User: The target is a bacterial Peptidase M15A C-terminal domain-containing protein: MPKRRITEHFTMDELVFSQTALRLGIDNTPTAETQRNLVLLARFLEDVRALLGDSPLVISSGYRSPALNQRIGGSLNSAHMSGLAADFTVPAAGTVLQVCRVIERSGLGFEQLIHEFGGWVHLAIPPAGRAASRRVNSIFAGTGYMAGIRPKPTPIE

The starting binder is a nanobody, numbered sequentially along its chain: EVQLVESGGGLVQAGGSLRLSCAASGSTDGIVITGWYRQAPGKQRVVVASIPYNGDTEYSNSVKGRFTISRDNAKNTVYLQMNSLKPEDTAVYYCWLAFANKKEYWGQGTQVTVSS

Structure prediction before any mutation:
Amino acid sequence: MPKRRITEHFTMDELVFSQTALRLGIDNTPTAETQRNLVLLARFLEDVRALLGDSPLVISSGYRSPALNQRIGGSLNSAHMSGLAADFTVPAAGTVLQVCRVIERSGLGFEQLIHEFGGWVHLAIPPAGRAASRRVNSIFAGTGYMAGIRPKPTPIE
Amino acid sequence: EVQLVESGGGLVQAGGSLRLSCAASGSTDGIVITGWYRQAPGKQRVVVASIPYNGDTEYSNSVKGRFTISRDNAKNTVYLQMNSLKPEDTAVYYCWLAFANKKEYWGQGTQVTVSS
């Protein structure tokens, strides 16, 4: 079957693909309601892509089924389980820090934006019909969540 | 619970090489990033290198081109290949990892001493 495109640049397959689910034999199929959320997410990610000079987003995690989320120790409140969050990088647009700062300084209506461990952007959107909170955090080794988009700690001087 | 065991540290002359290993045991199915940190005497613990499960490796500027982080998922082991070692690399090196729920684990550390 050809991959099912849900927006100009995003397919359902790439938003639900999980190497971990494949390795562990876990079904990562979204419900119909979650698929509707993934369409909203894909539309939002198109806006992110355009904001970043039409640079391709490299999705590392999108939808997580409850079984997958439990197996990998994910939060019980994870927006990934609702199809409302994605973890990604945008190598053609810059570092994870730079990408986070561009998104933060935009007018985009995200629910949550997190600079995670220097390794990826975590972006969540609000559920349909809800106002965006635009919560912005960073987390690194040993820090817990900190307010704002922050750079990774510097090396030893 | 996860347990981390570092190995491979020791004394080496400047210009030499060491390979650090960090084996993770226990419930490892949720690891999203691993890395190496170091703490020189009288300094704060700082990042050396990190490797996300999905994504690009990152290095501190002081080690770029000399150190290589890698991972063997079958063995749940992360490595740090350290080449062209300098006295400034002398530190206790700590293995670190984080899970999808942001829970973190640290190793006990392994001493690396680089003599001139």
């Amino acid at each position: 079957m050809p991959k099912r495109r849900i927006t100009e640049h995003f397919t359902m397959d790439e938003l639900v693909f999980s190497q971990t689910a494949l390795r562990l034999g876990i079904d990562n199929t979204p419900t119909a309601e979650t698929q509707r959320n993934l369409v909203l997410l894909a539309r939002f990610l198109e806006d992110v892509r355009a904001l970043l000079g039409d640079s391709p987003l490299v999705i590392s995690s999108g939808y997580r089924s409850p079984a997958l989320n439990q197996r990998i120790g994910g939060s019980l409140n994870s927006a990934h389980m609702s199809g409302l969050a994605a973890d990604f990088t945008v190598p053609a647009a810059g570092t994870v820090l730079q990408v986070c700062r561009v998104i933060e300084r935009s007018g985009l209506g995200f629910e949550q934006l997190i600079h995670e461990f220097g390794g990826w952007v975590h972006l969540a959107i609000p559920p349909a019909g809800r106002a965006a909170s635009r919560r912005v955090n960073s987390i690194f080794a040993g820090t817990g969540y900190m307010a704002g988009i922050r750079p990774k700690p510097t090396p030893i001087e | 619970e996860v347990q981390l065991v570092e190995s491979g540290g020791g004394l080496v002359q400047a210009g030499g090489s060491l390979r650090l290993s960090c084996a993770a045991s226990g419930s490892t199915d949720g690891i999203v990033i691993t890395g190496w940190y170091r703490q020189a005497p009288g300094k704060q613990r700082v990042v050396v290198a990190s490797i996300p499960y999905n994504g690009d490796t990152e290095y501190s500027n002081s080690v770029k081109g000399r150190f290589t982080i890698s991972r063997d998922n079958a063995k749940n082991t992360v490595y740090l290949q350290m080449n062209s070692l300098k006295p400034e690399d002398t530190a206790v090196y700590y293995c670190w990892l984080a899970f999808a729920n942001k829970k973190e684990y640290w190793g006990q550390g392994t001493q690396v001493t680089v003599s001139s």

Where does it sit?

Expert: Its CDRs cover the target's Phe117 and Trp120 and reach the charged Arg23, Arg71, Glu116 and Lys152, while its framework rests against target Ala141. All structures and binding outcomes here are computed predictions, not measurements. Each mutant is made from, and compared with, the best design so far, called the template.

User: I'll name binder residues as the mutation sites and target residues as their contacts. What about valine in place of Ala98, arginine in place of Lys102 and glutamine in place of Glu104? The originals respectively touch Phe117, pair with Glu116 and hydrogen-bond to Gly142's backbone.

Expert: Predicted affinity is much lower. The arginine keeps the salt bridge and bonds to Tyr145, and the glutamine bonds to more backbone, but binder Pro52 leaves Trp120. No single mutation can be blamed.

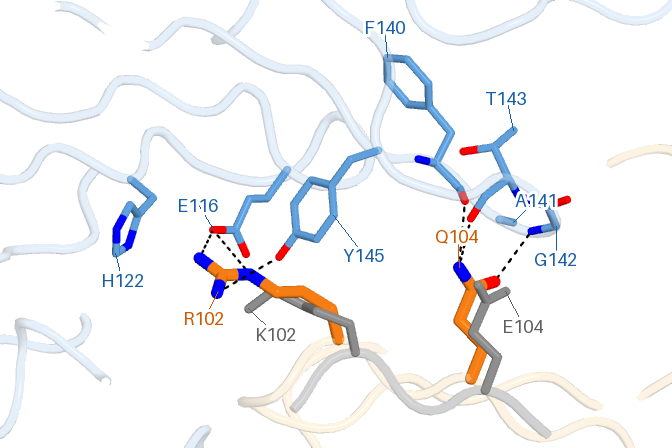
Arginine in place of Lys102 and glutamine in place of Glu104, old side chains gray and new orange, with target residues including Glu116 and Gly142 in blue. Throughout, dashed lines are the polar contacts of just the one model drawn; only those that persist from model to model count as bonds in the text.

User: And isoleucine in place of Val32, arginine in place of Asn54 and histidine in place of Glu58? These meet the target's Trp120, Ser60 and Lys152.

Expert: This mutant has lower predicted affinity. The packing survives, but histidine only grazes Lys152, so the lost salt bridge is a plausible cause.

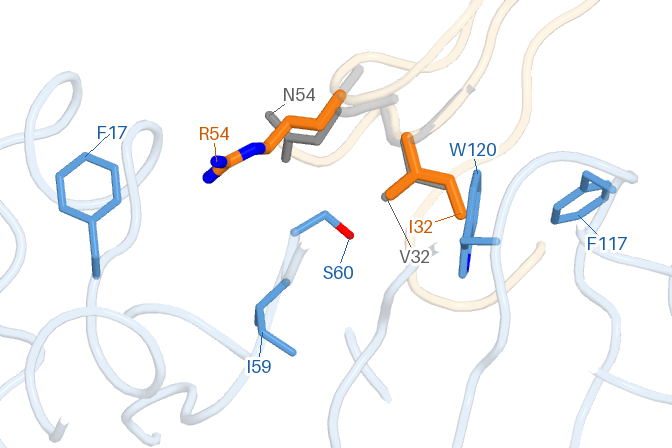
Arginine in place of Asn54 and isoleucine in place of Val32, with target Ser60, Phe117 and Trp120.

User: Binder Asp29 pairs with Arg23 and Arg71, while Asn101 and Glu104 bond to target backbone. What if they become glycine, serine and serine?

Expert: Predicted affinity is far lower, and the nanobody cannot be placed reliably. Removing several polar anchors together may be responsible.

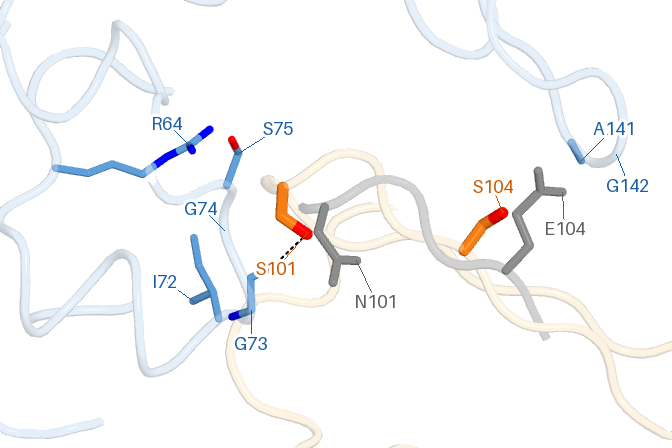
Serines in place of Asn101 and Glu104, with target Gly73 and Gly142.

User: How about phenylalanine in place of Pro52, which rests on Trp120, and arginine in place of Lys102, Glu116's partner?

Expert: The pair gives much lower predicted affinity. The pose is too uncertain for contacts to explain why.

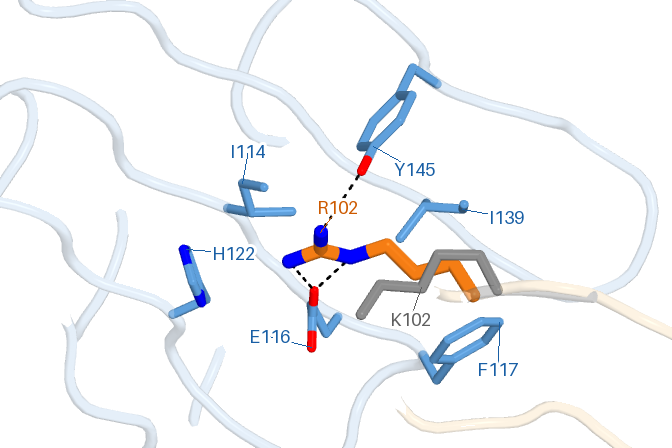
Arginine in place of Lys102, with target Glu116 and Tyr145.

User: Consider histidine in place of Gly30, which brushes Arg71 and Ile72, and alanine in place of Ser50, which hydrogen-bonds to Lys152.

Expert: Affinity is predicted to be far lower, with no dependable pose. Alanine cannot make serine's side-chain bond, and histidine might crowd the target.

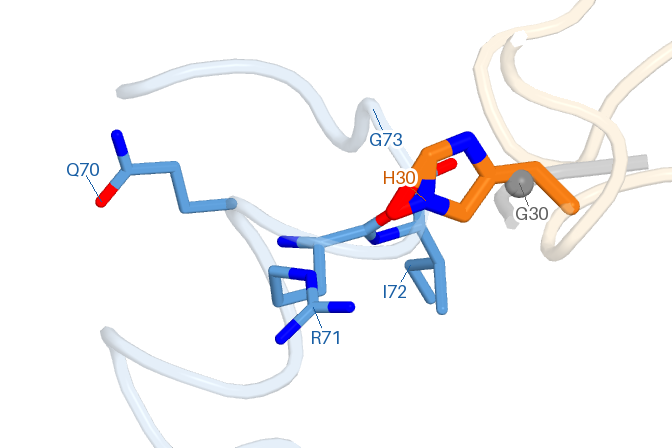
Histidine in place of Gly30, with target Arg71 and Ile72.

User: What about glutamate in place of Ser50, phenylalanine in place of Tyr53 and glutamine in place of Glu104? The originals bond to Lys152, skim Arg23 and bond to Gly142.

Expert: Predicted affinity is higher, and this mutant becomes the template. Binder Glu50 forms a salt bridge with Lys152, while the phenylalanine only grazes Gln19. The glutamine bonds to the backbone of Phe140, Gly142 and Thr143; unlike glutamate, its side chain can donate hydrogen bonds as well as accept them. Both polar mutations plausibly help, though neither is tested alone.

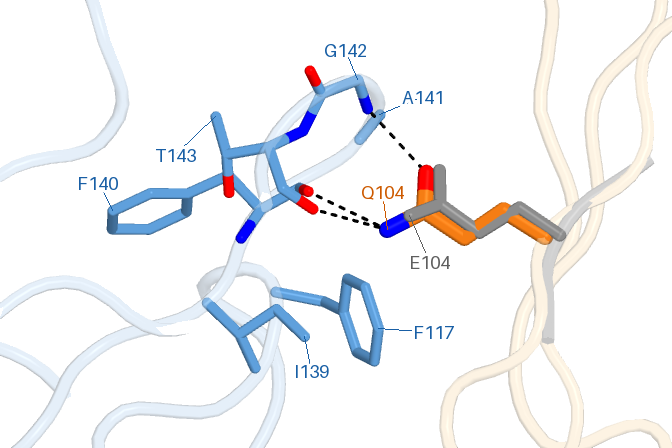
Glutamine in place of Glu104, with target Phe140, Gly142 and Thr143.

User: On this template, what of phenylalanine in place of Pro52 and arginine in place of Lys102? They still meet Trp120 and Glu116.

Expert: Predicted affinity comes out far lower. The arginine adds bonds to His122 and Tyr145, and the ring lies against Gly118, Gly119 and Trp120. However, binder Ile33 loses Trp120 and binder Asn54 loses target Ser60, suggesting that the ring displaces its neighbors.

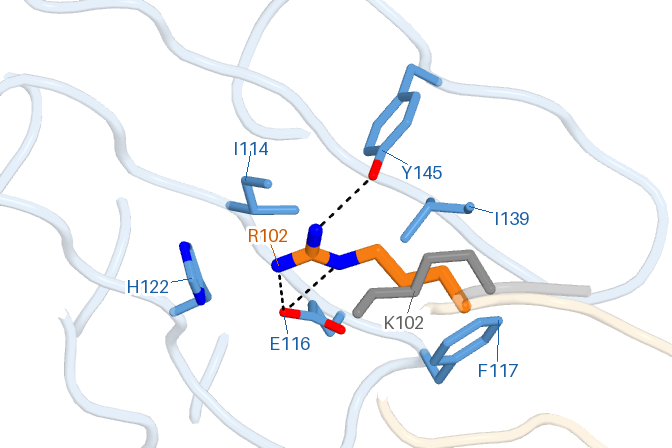
Arginine in place of Lys102, with target Glu116, His122 and Tyr145.

User: Suppose those two come with phenylalanine in place of Asp29, which touches Leu24 and pairs with Arg71.

Expert: Again, predicted affinity is much lower. Binder Phe29 touches both residues but cannot form a salt bridge. The same neighboring contacts disappear, and a new bond from binder Ser62 to Glu157 apparently does not compensate.

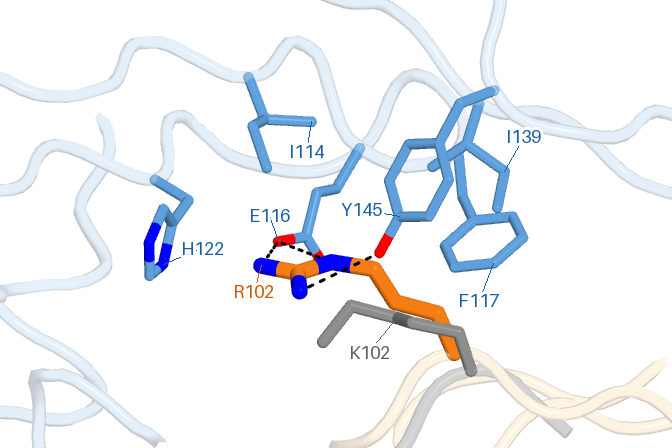
Arginine in place of Lys102, with target Glu116, Ile139 and Tyr145.

User: And alanine in place of Gly30, which skims Ile72, with tyrosine in place of Lys102, which pairs with Glu116?

Expert: That lowers predicted affinity. Alanine settles against Ile72, and tyrosine keeps lysine's packing partners but offers Glu116 only a neutral hydrogen bond. The missing charge may matter.

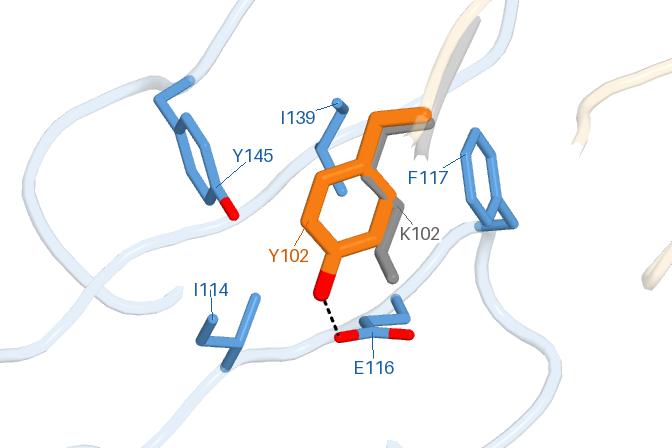
Tyrosine in place of Lys102, with target Glu116 and Phe117.

User: What happens with arginine in place of Glu50, Lys152's partner, and alanine in place of Pro52, against Trp120?

Expert: Much lower affinity is predicted. Arginine bonds to Phe117's backbone but brings positive charge near Lys152, and alanine holds no lasting contact. Repulsion and lost packing probably both contribute.

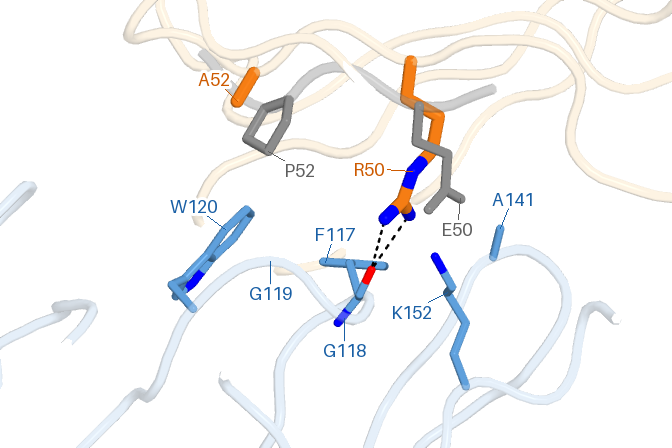
Arginine in place of Glu50 and alanine in place of Pro52, with target Trp120 and Lys152.

User: Take phenylalanine in place of Asp29, leucine in place of Val32 and arginine in place of Lys102. Their partners include Arg71, Trp120 and Glu116.

Expert: Predicted affinity is lower. Leucine keeps Trp120 and arginine keeps Glu116. Phenylalanine makes a backbone bond with Arg71, which may not repay the lost salt bridge.

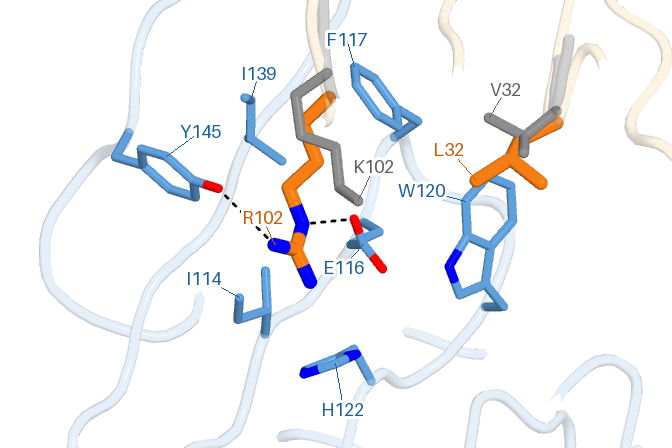
Arginine in place of Lys102 and leucine in place of Val32, with target Glu116 and Trp120.

User: How about serine in place of Asp29, alanine in place of Gly30 and proline in place of Ile33? These pair with Arg71, brush Ile72, and cover Phe117 and Trp120.

Expert: The mutant's predicted affinity is far lower. Serine and alanine find no steady partners. Proline keeps Trp120, but binder Val32 loses it and binder Lys102 leaves Phe117. CDR1 probably rearranges, loosening the aromatic packing.

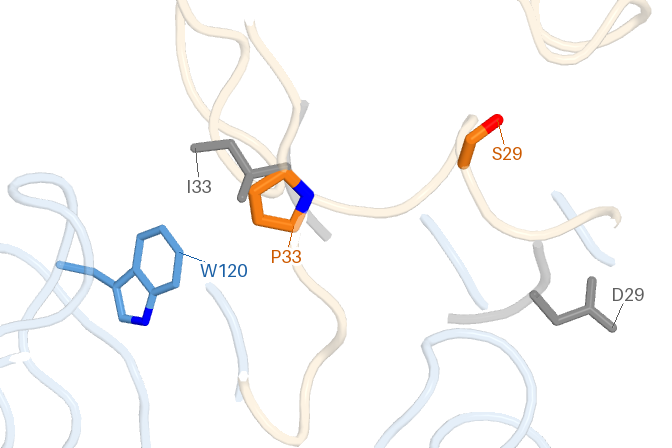
Serine in place of Asp29 and proline in place of Ile33, with target Trp120 and the old binder overlaid on the new pose.

User: And glycine in place of Pro52, on Trp120, with phenylalanine in place of Asn101, which bonds to Gly73?

Expert: Predicted affinity is much lower, and no trustworthy pose emerges. Glycine may loosen CDR2, while phenylalanine lacks asparagine's hydrogen-bonding amide.

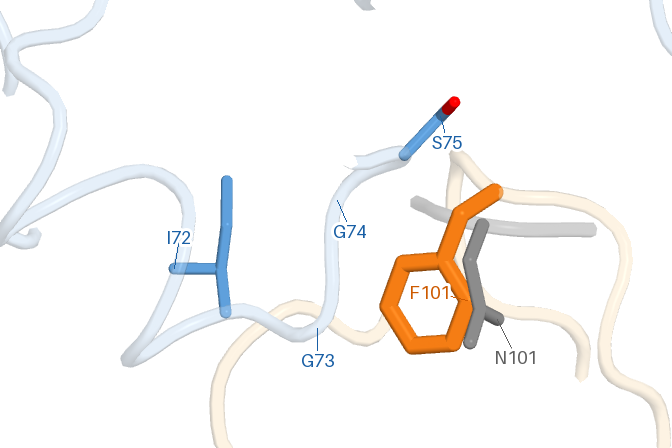
Phenylalanine in place of Asn101, overlaid on the template's pose, with target Gly73 and Gly74.

User: What about serine in place of Gly30 and tyrosine in place of Ala100? The glycine grazes Ile72, and the alanine rests against it.

Expert: Higher affinity is predicted, so both join the template. Serine hydrogen-bonds to Ile72's backbone, and tyrosine spans Ile72 and Arg64. The framework gains contacts with target Thr154, Pro155 and Ile156, although binder Asn101 loses a bond to Gly73. A fuller fit around Ile72 may explain the gain, but the mutations' shares cannot be separated.

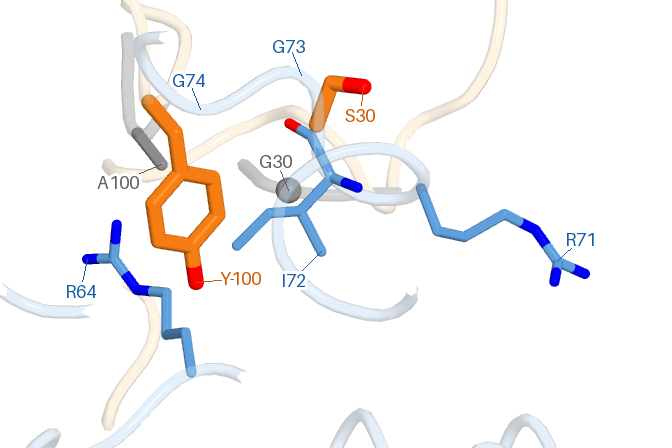
Tyrosine in place of Ala100 and serine in place of Gly30, with target Arg64 and Ile72.

User: Consider asparagine in place of Asp29, proline in place of Phe53 and tryptophan in place of Tyr100. The aspartate now pairs with Arg23, the phenylalanine covers target Ser60, Ser61 and Trp120, and the tyrosine meets Arg64 and Ile72.

Expert: This leaves predicted affinity far lower. Asparagine moves to Ile72, proline touches Gly119 and Trp120, and tryptophan shifts to target Ser60. Binder Ser30 loses its bond and binder Pro52 leaves Trp120, so a shifted fit may compound the lost salt bridge.

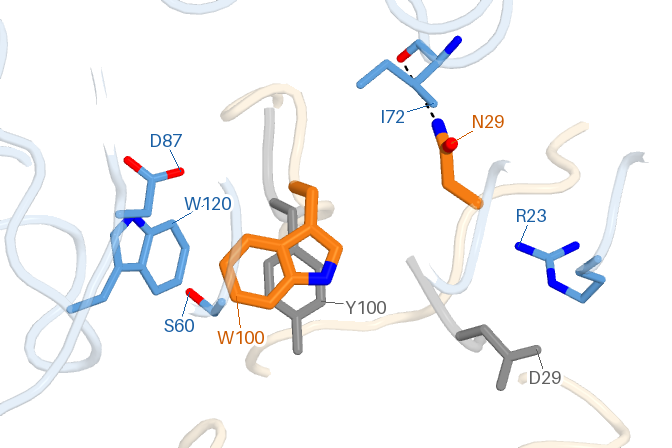
Tryptophan in place of Tyr100 and asparagine in place of Asp29, with target Arg23, Ser60 and Ile72 and the old binder overlaid on the new pose.

User: Which design is best overall?

Expert: The template carrying Ser30, Glu50, Phe53, Tyr100 and Gln104, whose predicted affinity is far higher than the starting nanobody's: EVQLVESGGGLVQAGGSLRLSCAASGSTDSIVITGWYRQAPGKQRVVVAEIPFNGDTEYSNSVKGRFTISRDNAKNTVYLQMNSLKPEDTAVYYCWLAFYNKKQYWGQGTQVTVSS

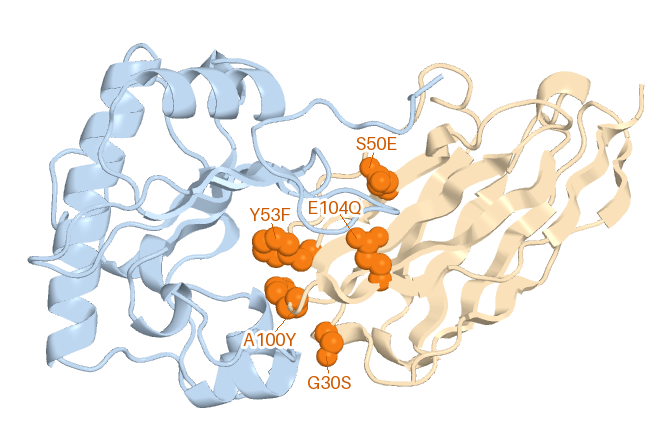
The final complex, target pale blue and binder pale orange, with side chains that differ from the start as orange spheres.

User: What does this target want from a binder?

Expert: The predictions favor compact nonpolar side chains at binder positions 32, 33, 52 and 98 around target Phe117 and Trp120, alongside the binder's aromatic Phe53 and Trp96. They favor complementary charges, with binder Asp29, Glu50 and Lys102 facing target Arg23, Lys152 and Glu116. Neutral hydrogen-bonding groups at binder positions 30 and 104 appear to suit the target's backbone, and tyrosine at 100 suits its Arg64 and Ile72.

They disfavor positive charge near target Lys152 and disturbed packing on Trp120. Every mutant replacing binder Asp29, Pro52 or Lys102 has lower predicted affinity, even when arginine at 102 adds hydrogen bonds. Because the mutations always come in groups, these preferences remain inferences.